The target is the heat shock protein YciM from Gammaproteobacteria, possibly a single domain of it.

Target sequence: MAERLVKLGKEKHRGEIANFWCELALQQMAANDLDKAMALLRKGAAADRTSARVSIMMGRVWMEKGDYAKAVESLERVIDQDKELVGETLEMLQTCYQQLGKTDEWEVFSAPLRGGERRGDRRTDAGADP

Starting binder sequence: SELRVFPRPPSPSEGFMRVARTPREGPDGESRQEVRLRLASGKLVDFSAPLSLSDDEVVAAFERALEAAR

This is the structural model for those sequences.
Amino acid sequence: MAERLVKLGKEKHRGEIANFWCELALQQMAANDLDKAMALLRKGAAADRTSARVSIMMGRVWMEKGDYAKAVESLERVIDQDKELVGETLEMLQTCYQQLGKTDEWEVFSAPLRGGERRGDRRTDAGADP
Amino acid sequence: SELRVFPRPPSPSEGFMRVARTPREGPDGESRQEVRLRLASGKLVDFSAPLSLSDDEVVAAFERALEAAR
């Protein structure tokens, strides 16, 4: 009984636990301790692998460390984690792609995500590559 | 000030208002912290814990507070 309730609580609480790790990481970012902030964010990711907030904050820490490639890797996870957070994430990704000198790749990548698409857009010849 | 609020409010993507950690003097003069935050549901969670706790121990205390607030 008690263990089953604790297990259900953990499933319900994992997003809240991850968010708390994020709050602790914000304190370290404010103190400019980016290595500790990342360590705390890794604990947040372990608590909830679907947390878009963890991915966004890891991306921000990587951007502050100047590793834009790793920032992109973190931020692109948000697209699959939470559609409502994509808008905030796109601004950060744009900055990262600009810093990497990949503005053309950014335009291709971002077009379907910005929501400026009319439904009548011609179907892309996207390859259902094996 | 004793009541520290994070420098930047959470964005809508974060689903929290903010964590406030306020140092307090405890019964035996031990340093404590009052931790307060608002969940995405709008529910307020607060708890008191020794300042000496490691980050993992503070998170465990938060988890207990979540259980109690349900």

All structures and binding effects here were computed rather than measured, and could be wrong.

## Variant 1: L39P

With L39P, the predicted interaction was undermined. Binder L39, on strand 2, had rested against target E16, and the variant could not be placed reliably. Proline lacks the backbone NH used in strand pairing, so it may have disturbed the sheet.

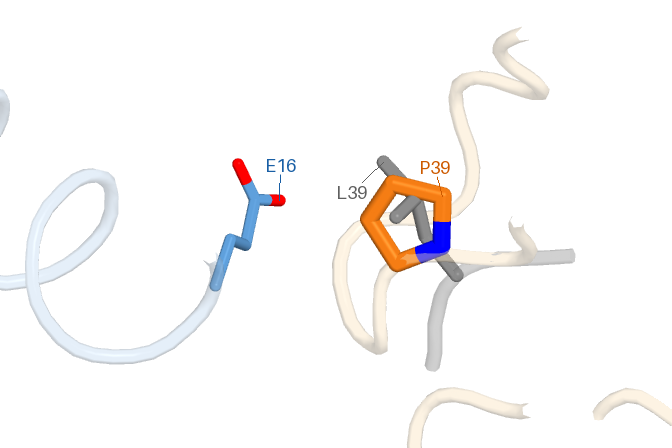
L39P beside target E16, with the old side chain gray, the new one orange and target residues blue. Dashes in these pictures mark polar contacts in a single prediction; a bond that most other predictions lack is treated as absent in the text.

## Variant 2: F47I

The F47I form was predicted to perform worse than the parent, still the starting design. Binder F47, on strand 3, had met target F20. The variant's placement was uncertain, but a shorter, branched side chain may fill that aromatic contact poorly.

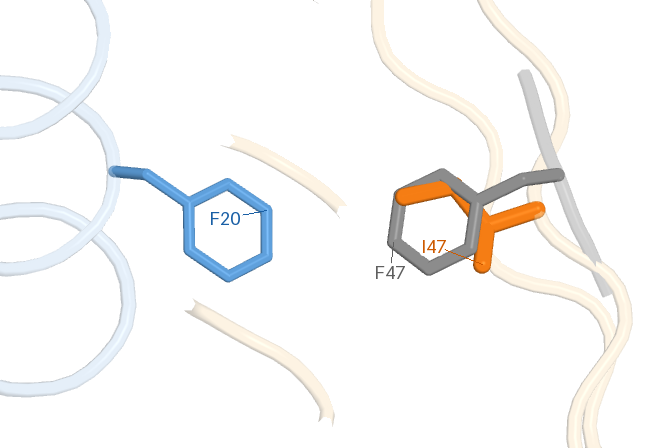
F47I near target F20, overlaid on the parent's pose.

## Variant 3: A40M/E63Y/L66A

The computed outcome for A40M/E63Y/L66A was a large loss. On the binder helix, E63 had contacted target I17, and L66 target H13 and E16; loop residue A40 had no stable partner. Adding bulk at 63 while removing it at 66 may have spoiled the fit, but no dependable complex emerged.

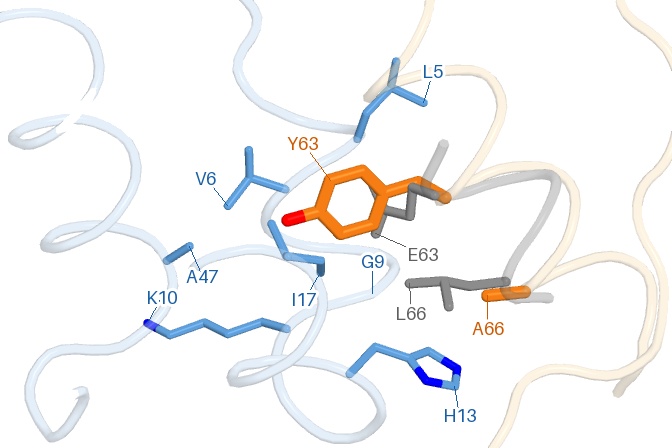
E63Y and L66A near target K10, H13 and I17.

## Variant 4: L37W/L39R/F62Y

The L37W/L39R/F62Y form was expected to grip about as tightly as the parent. On strand 2, W37 kept target F20 and reached E23, while R39 formed a salt bridge with target E16. Helix residue Y62 retained target I17 and F20 but lost E16. The pose moved and binder F16 left target N19, so gains and losses may have cancelled.

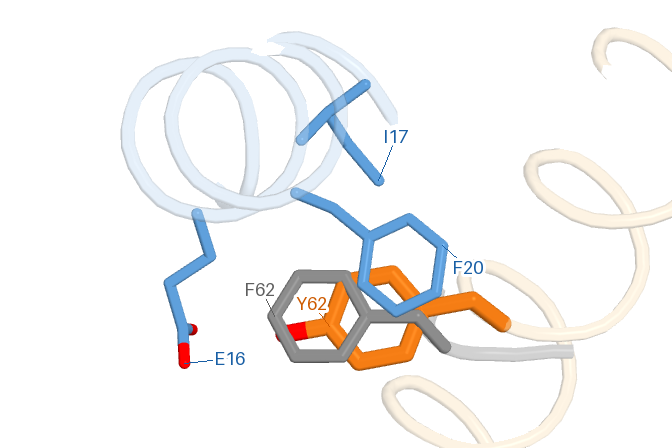
F62Y with target E16, I17 and F20.

## Variant 5: L39E

L39E weakened predicted binding. Where leucine had lain against target E16, glutamate put one negative charge beside another, and the binder shifted. Repulsion is the likely cause, consistent with arginine having been accommodated here.

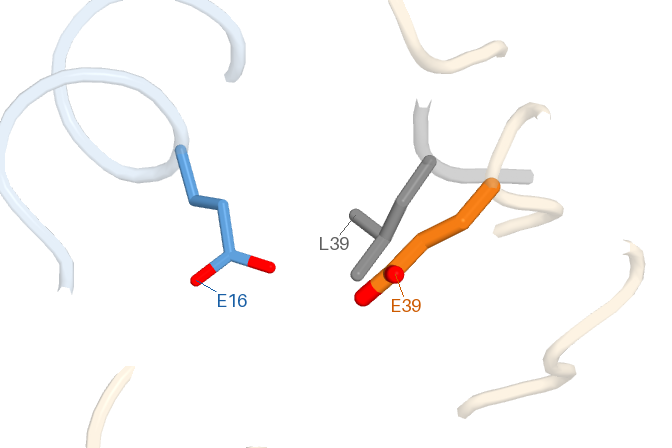
L39E beside target E16.

## Variant 6: R21M

With R21M, the modelled interaction was reinforced, and this variant became the parent. Binder R21, on strand 1, had contacted target L24 and hydrogen-bonded to Q27; methionine only grazed them. As the pose shifted, binder M17 gained target N19 and F20, while binder F16 lost N19. The benefit probably came from this reseating.

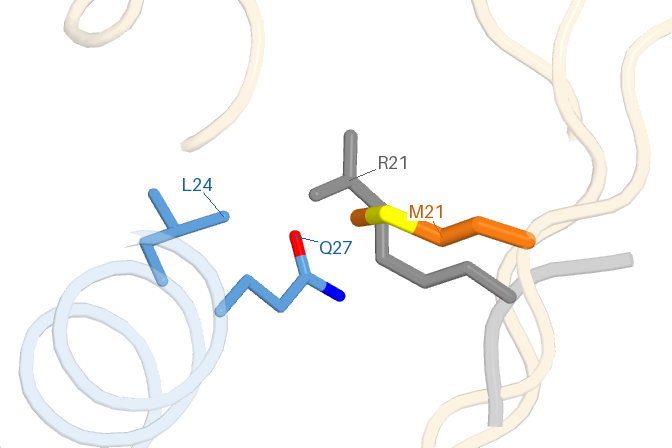
R21M with target L24 and Q27.

## Variant 7: V59R/E63D

The V59R/E63D form was predicted to perform far worse than the parent, with no reliable binding mode. Binder helix residue V59 had sat against target F20 and W21, and E63 against target I17. A long, charged arginine plausibly suits that aromatic patch badly, though the shorter aspartate may have contributed.

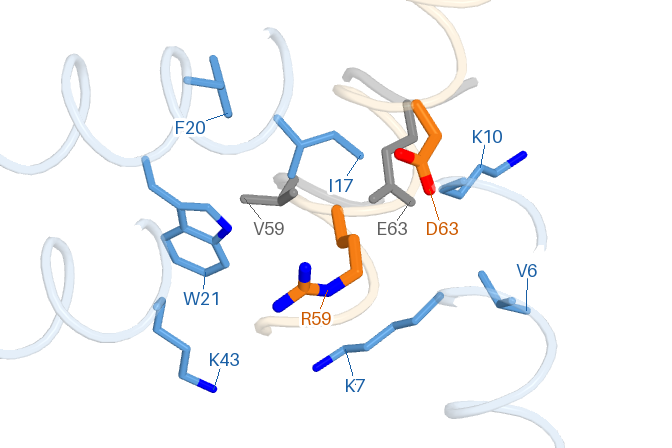
V59R and E63D near target I17, F20 and W21, overlaid on the parent's pose.

## Variant 8: R8L/V59S/F62Y

For R8L/V59S/F62Y, the computed result was a large loss and an unresolved complex. Binder loop residue R8 had only brushed target E88, and F62 had met target E16 and F20. Since Y62 had been accommodated earlier, suspicion falls on the small, polar serine, which would cover target F20 and W21 less well than valine.

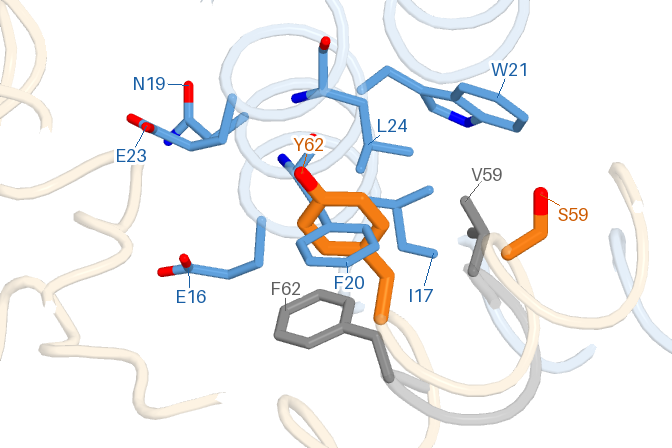
V59S and F62Y near target E16, F20 and W21, overlaid on the parent's pose.

## Variant 9: F47W/F62Y/R70K

The F47W/F62Y/R70K form was expected to grip far less tightly, and could not be positioned with confidence. In the parent, F47 skimmed target F20, F62 contacted it, and terminal R70 had no lasting partner. Enlarging both aromatics may have crowded the binder around that target ring.

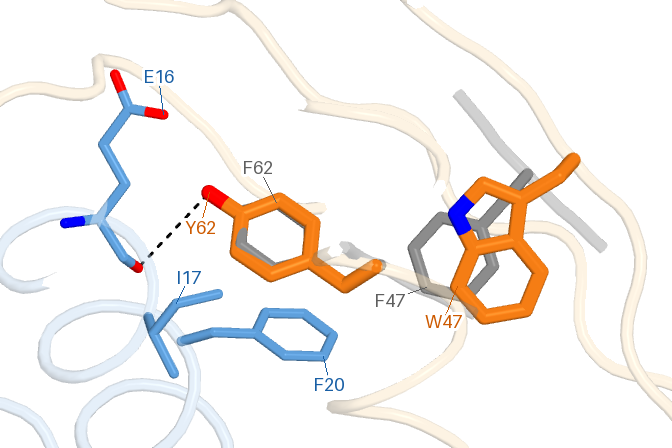
F62Y and F47W near target E16, I17 and F20.

## Variant 10: L37A/E63A/R64E

L37A/E63A/R64E improved predicted binding, and all three substitutions were carried forward. Binder A37 gave up target F20, which binder M21 now reached. On the helix, A63 only lightly touched target K10 and I17, E64 gained target V6, and L66 lost target E16. Smaller side chains may have let the surfaces settle together, but no single substitution can be credited.

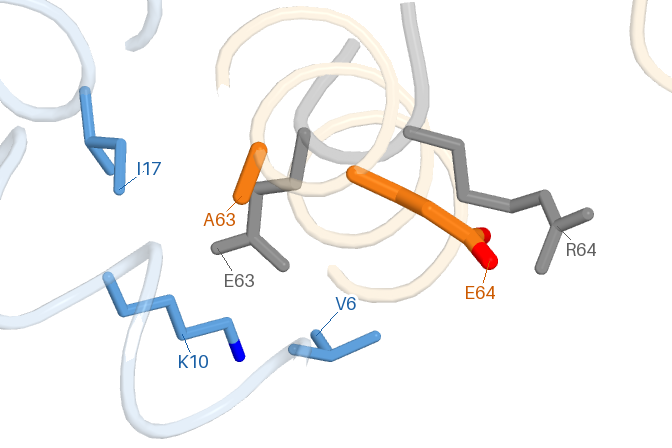
E63A and R64E with target V6, K10 and I17.

## Variant 11: R18E/L66I/E67W

With R18E/L66I/E67W, the modelled interaction was undermined. Binder strand position 18 lost a faint contact with target E23, while I66 kept target H13. Helix residue E67 had touched target G9, formed a salt bridge with K12 and hydrogen-bonded to H13; tryptophan traded these for target V6. Losing those polar bonds seems the likeliest cost.

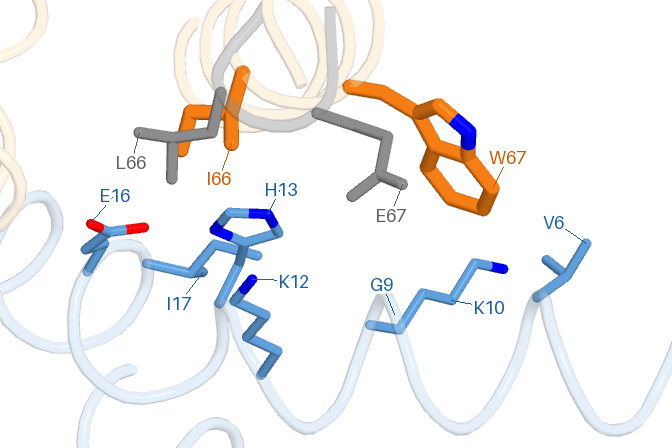
E67W and L66I with target V6, G9, K12 and H13.

## Variant 12: V59Y/L66Y

The V59Y/L66Y form was predicted to perform far worse than the parent. Binder V59 had fitted against target F20 and W21, and L66 against target H13. No trustworthy arrangement was found, perhaps because two bulky rings held the helix away from the target.

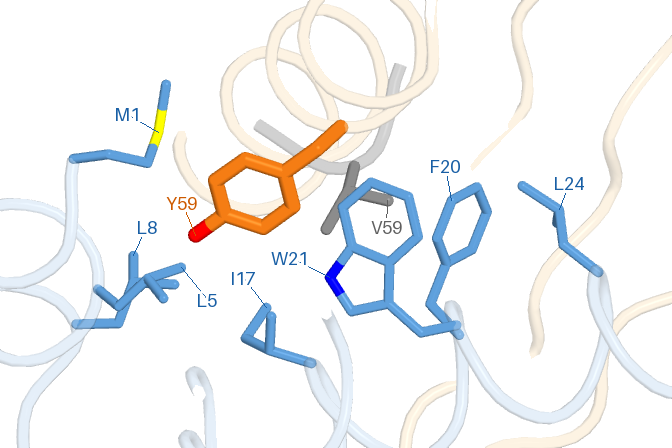
V59Y near target I17, F20 and W21.

## Variant 13: F62L

The computed outcome for F62L was a wash, and the parent stayed. Leucine kept target F20 but lost E16 and I17. In possible compensation, binder A40 made a backbone hydrogen bond to target E16, D55 reached target L24, and A60 met target V6. An aromatic ring at 62 thus appeared dispensable.

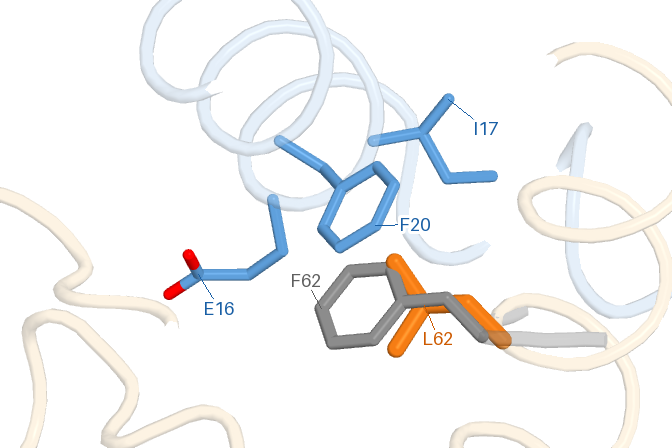
F62L with target E16, I17 and F20.

## Variant 14: R4L/P7D/M17I

The R4L/P7D/M17I form was expected to grip about as tightly as the parent and was not kept. Binder loop positions 4 and 7 had no consistent partners before or after. Isoleucine lost the contacts of binder M17 with target E16, N19, F20 and E23. New helix contacts, A60 with target V6 and A63 with V6 and G9, may have offset this.

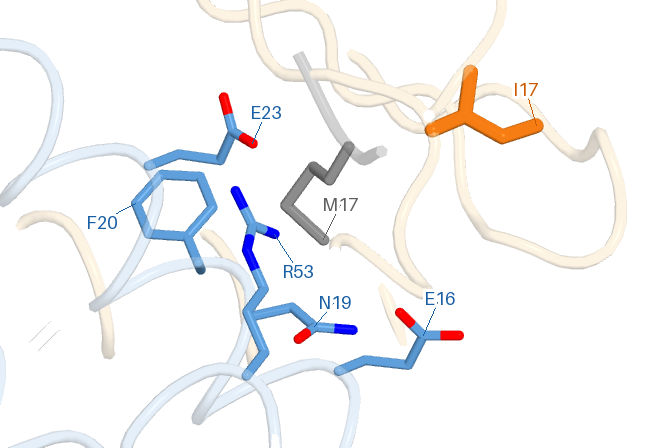
M17I near target E16, N19, F20 and E23.

## Variant 15: D28S/S41D

D28S/S41D improved predicted binding and became the parent. Neither binder loop position held a stable target contact before or after. The pose shifted and binder L66 regained target E16, but the contacts do not explain how the substitutions helped.

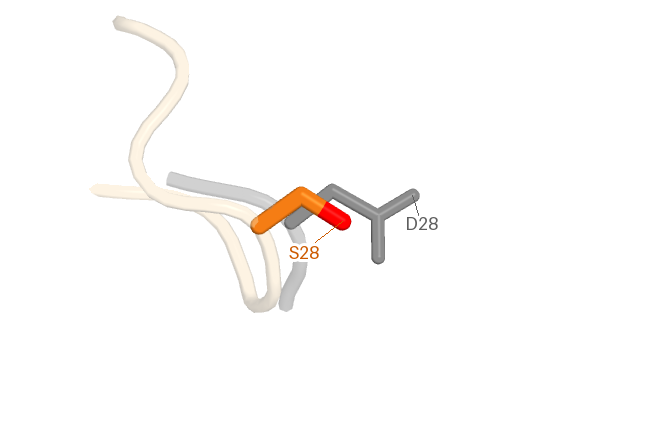
D28S, with the old binder overlaid on the new pose and no target residue close enough to draw.

## Variant 16: F16Y/M17I/F47M

With F16Y/M17I/F47M, the modelled interaction was severely undermined. Binder loop residue Y16 kept target R53 and added N19, I17 retained only target N19, and M47 lost a marginal touch on target F20. The pose moved: binder A60 and E67 reached target V6 and L8, respectively, but E67 lost its hydrogen bond to target H13. M17I had been tolerated in other company, so it probably does not explain the loss alone.

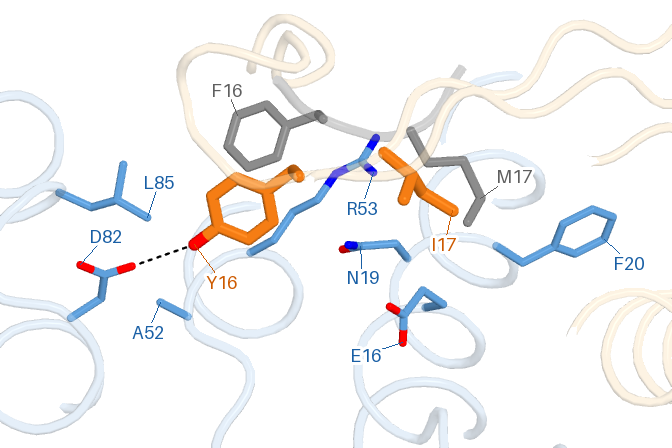
M17I and F16Y with target E16, N19, F20 and R53.

## Variant 17: V19I/V59H

The V19I/V59H form was predicted to perform far worse than the parent, and its position remained uncertain. On binder strand 1, V19 had contacted target F20 and E23, hydrogen-bonding to E23 through its backbone, which isoleucine could in principle preserve. The larger, polar histidine against target F20 and W21 is the stronger suspect.

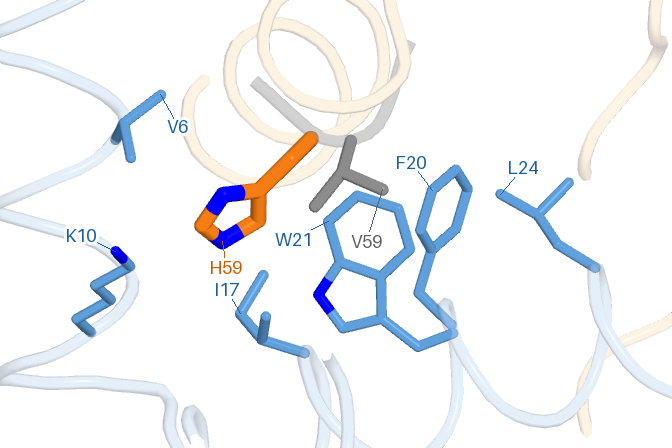
V59H near target I17, F20 and W21.

## The final design

The best design was variant 15, carrying R21M/D28S/L37A/S41D/E63A/R64E. It was predicted to bind far better than the start, with a confidently modelled interface.

Final sequence: SELRVFPRPPSPSEGFMRVAMTPREGPSGESRQEVRARLADGKLVDFSAPLSLSDDEVVAAFAEALEAAR

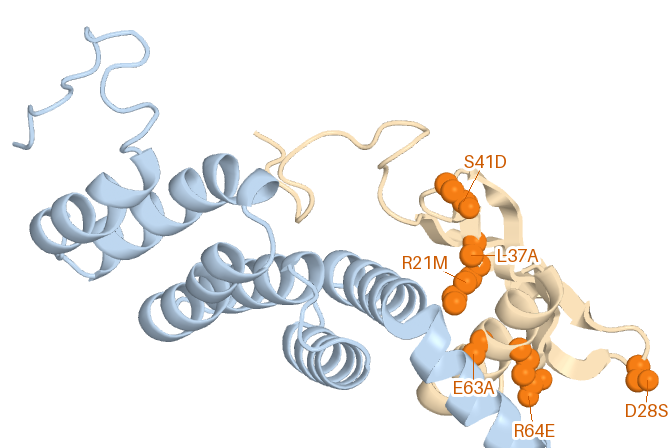
The final complex, with the target pale blue, the binder pale orange and side chains differing from the start as orange spheres.

## What this target wants

The predictions favor a hydrophobic cradle for target F20, built from binder M17, V19, M21, V35, V58, V59 and F62. Position 59, which also meets target W21, seems to need a compact, nonpolar side chain: every replacement accompanied a large loss, although none was tested alone. Position 62 accepted leucine, and methionine outperformed arginine at 21. Alanines at 37 and 63 worked in combination with E64, which meets target V6.

Around this core, the models favor complementary charge: binder D55 with target K36, D56 with K43, and E67 with K12, plus the E67 hydrogen bond to target H13. Binder V19 and R8 add backbone hydrogen bonds to target E23 and E88, and L66 covers target H13 and E16.

The predictions argue against proline or glutamate at binder position 39, replacing F47 despite its marginal contact, and adding bulky aromatics along the helix at 59, 63, 66 or 67, though that last warning rests on combined substitutions.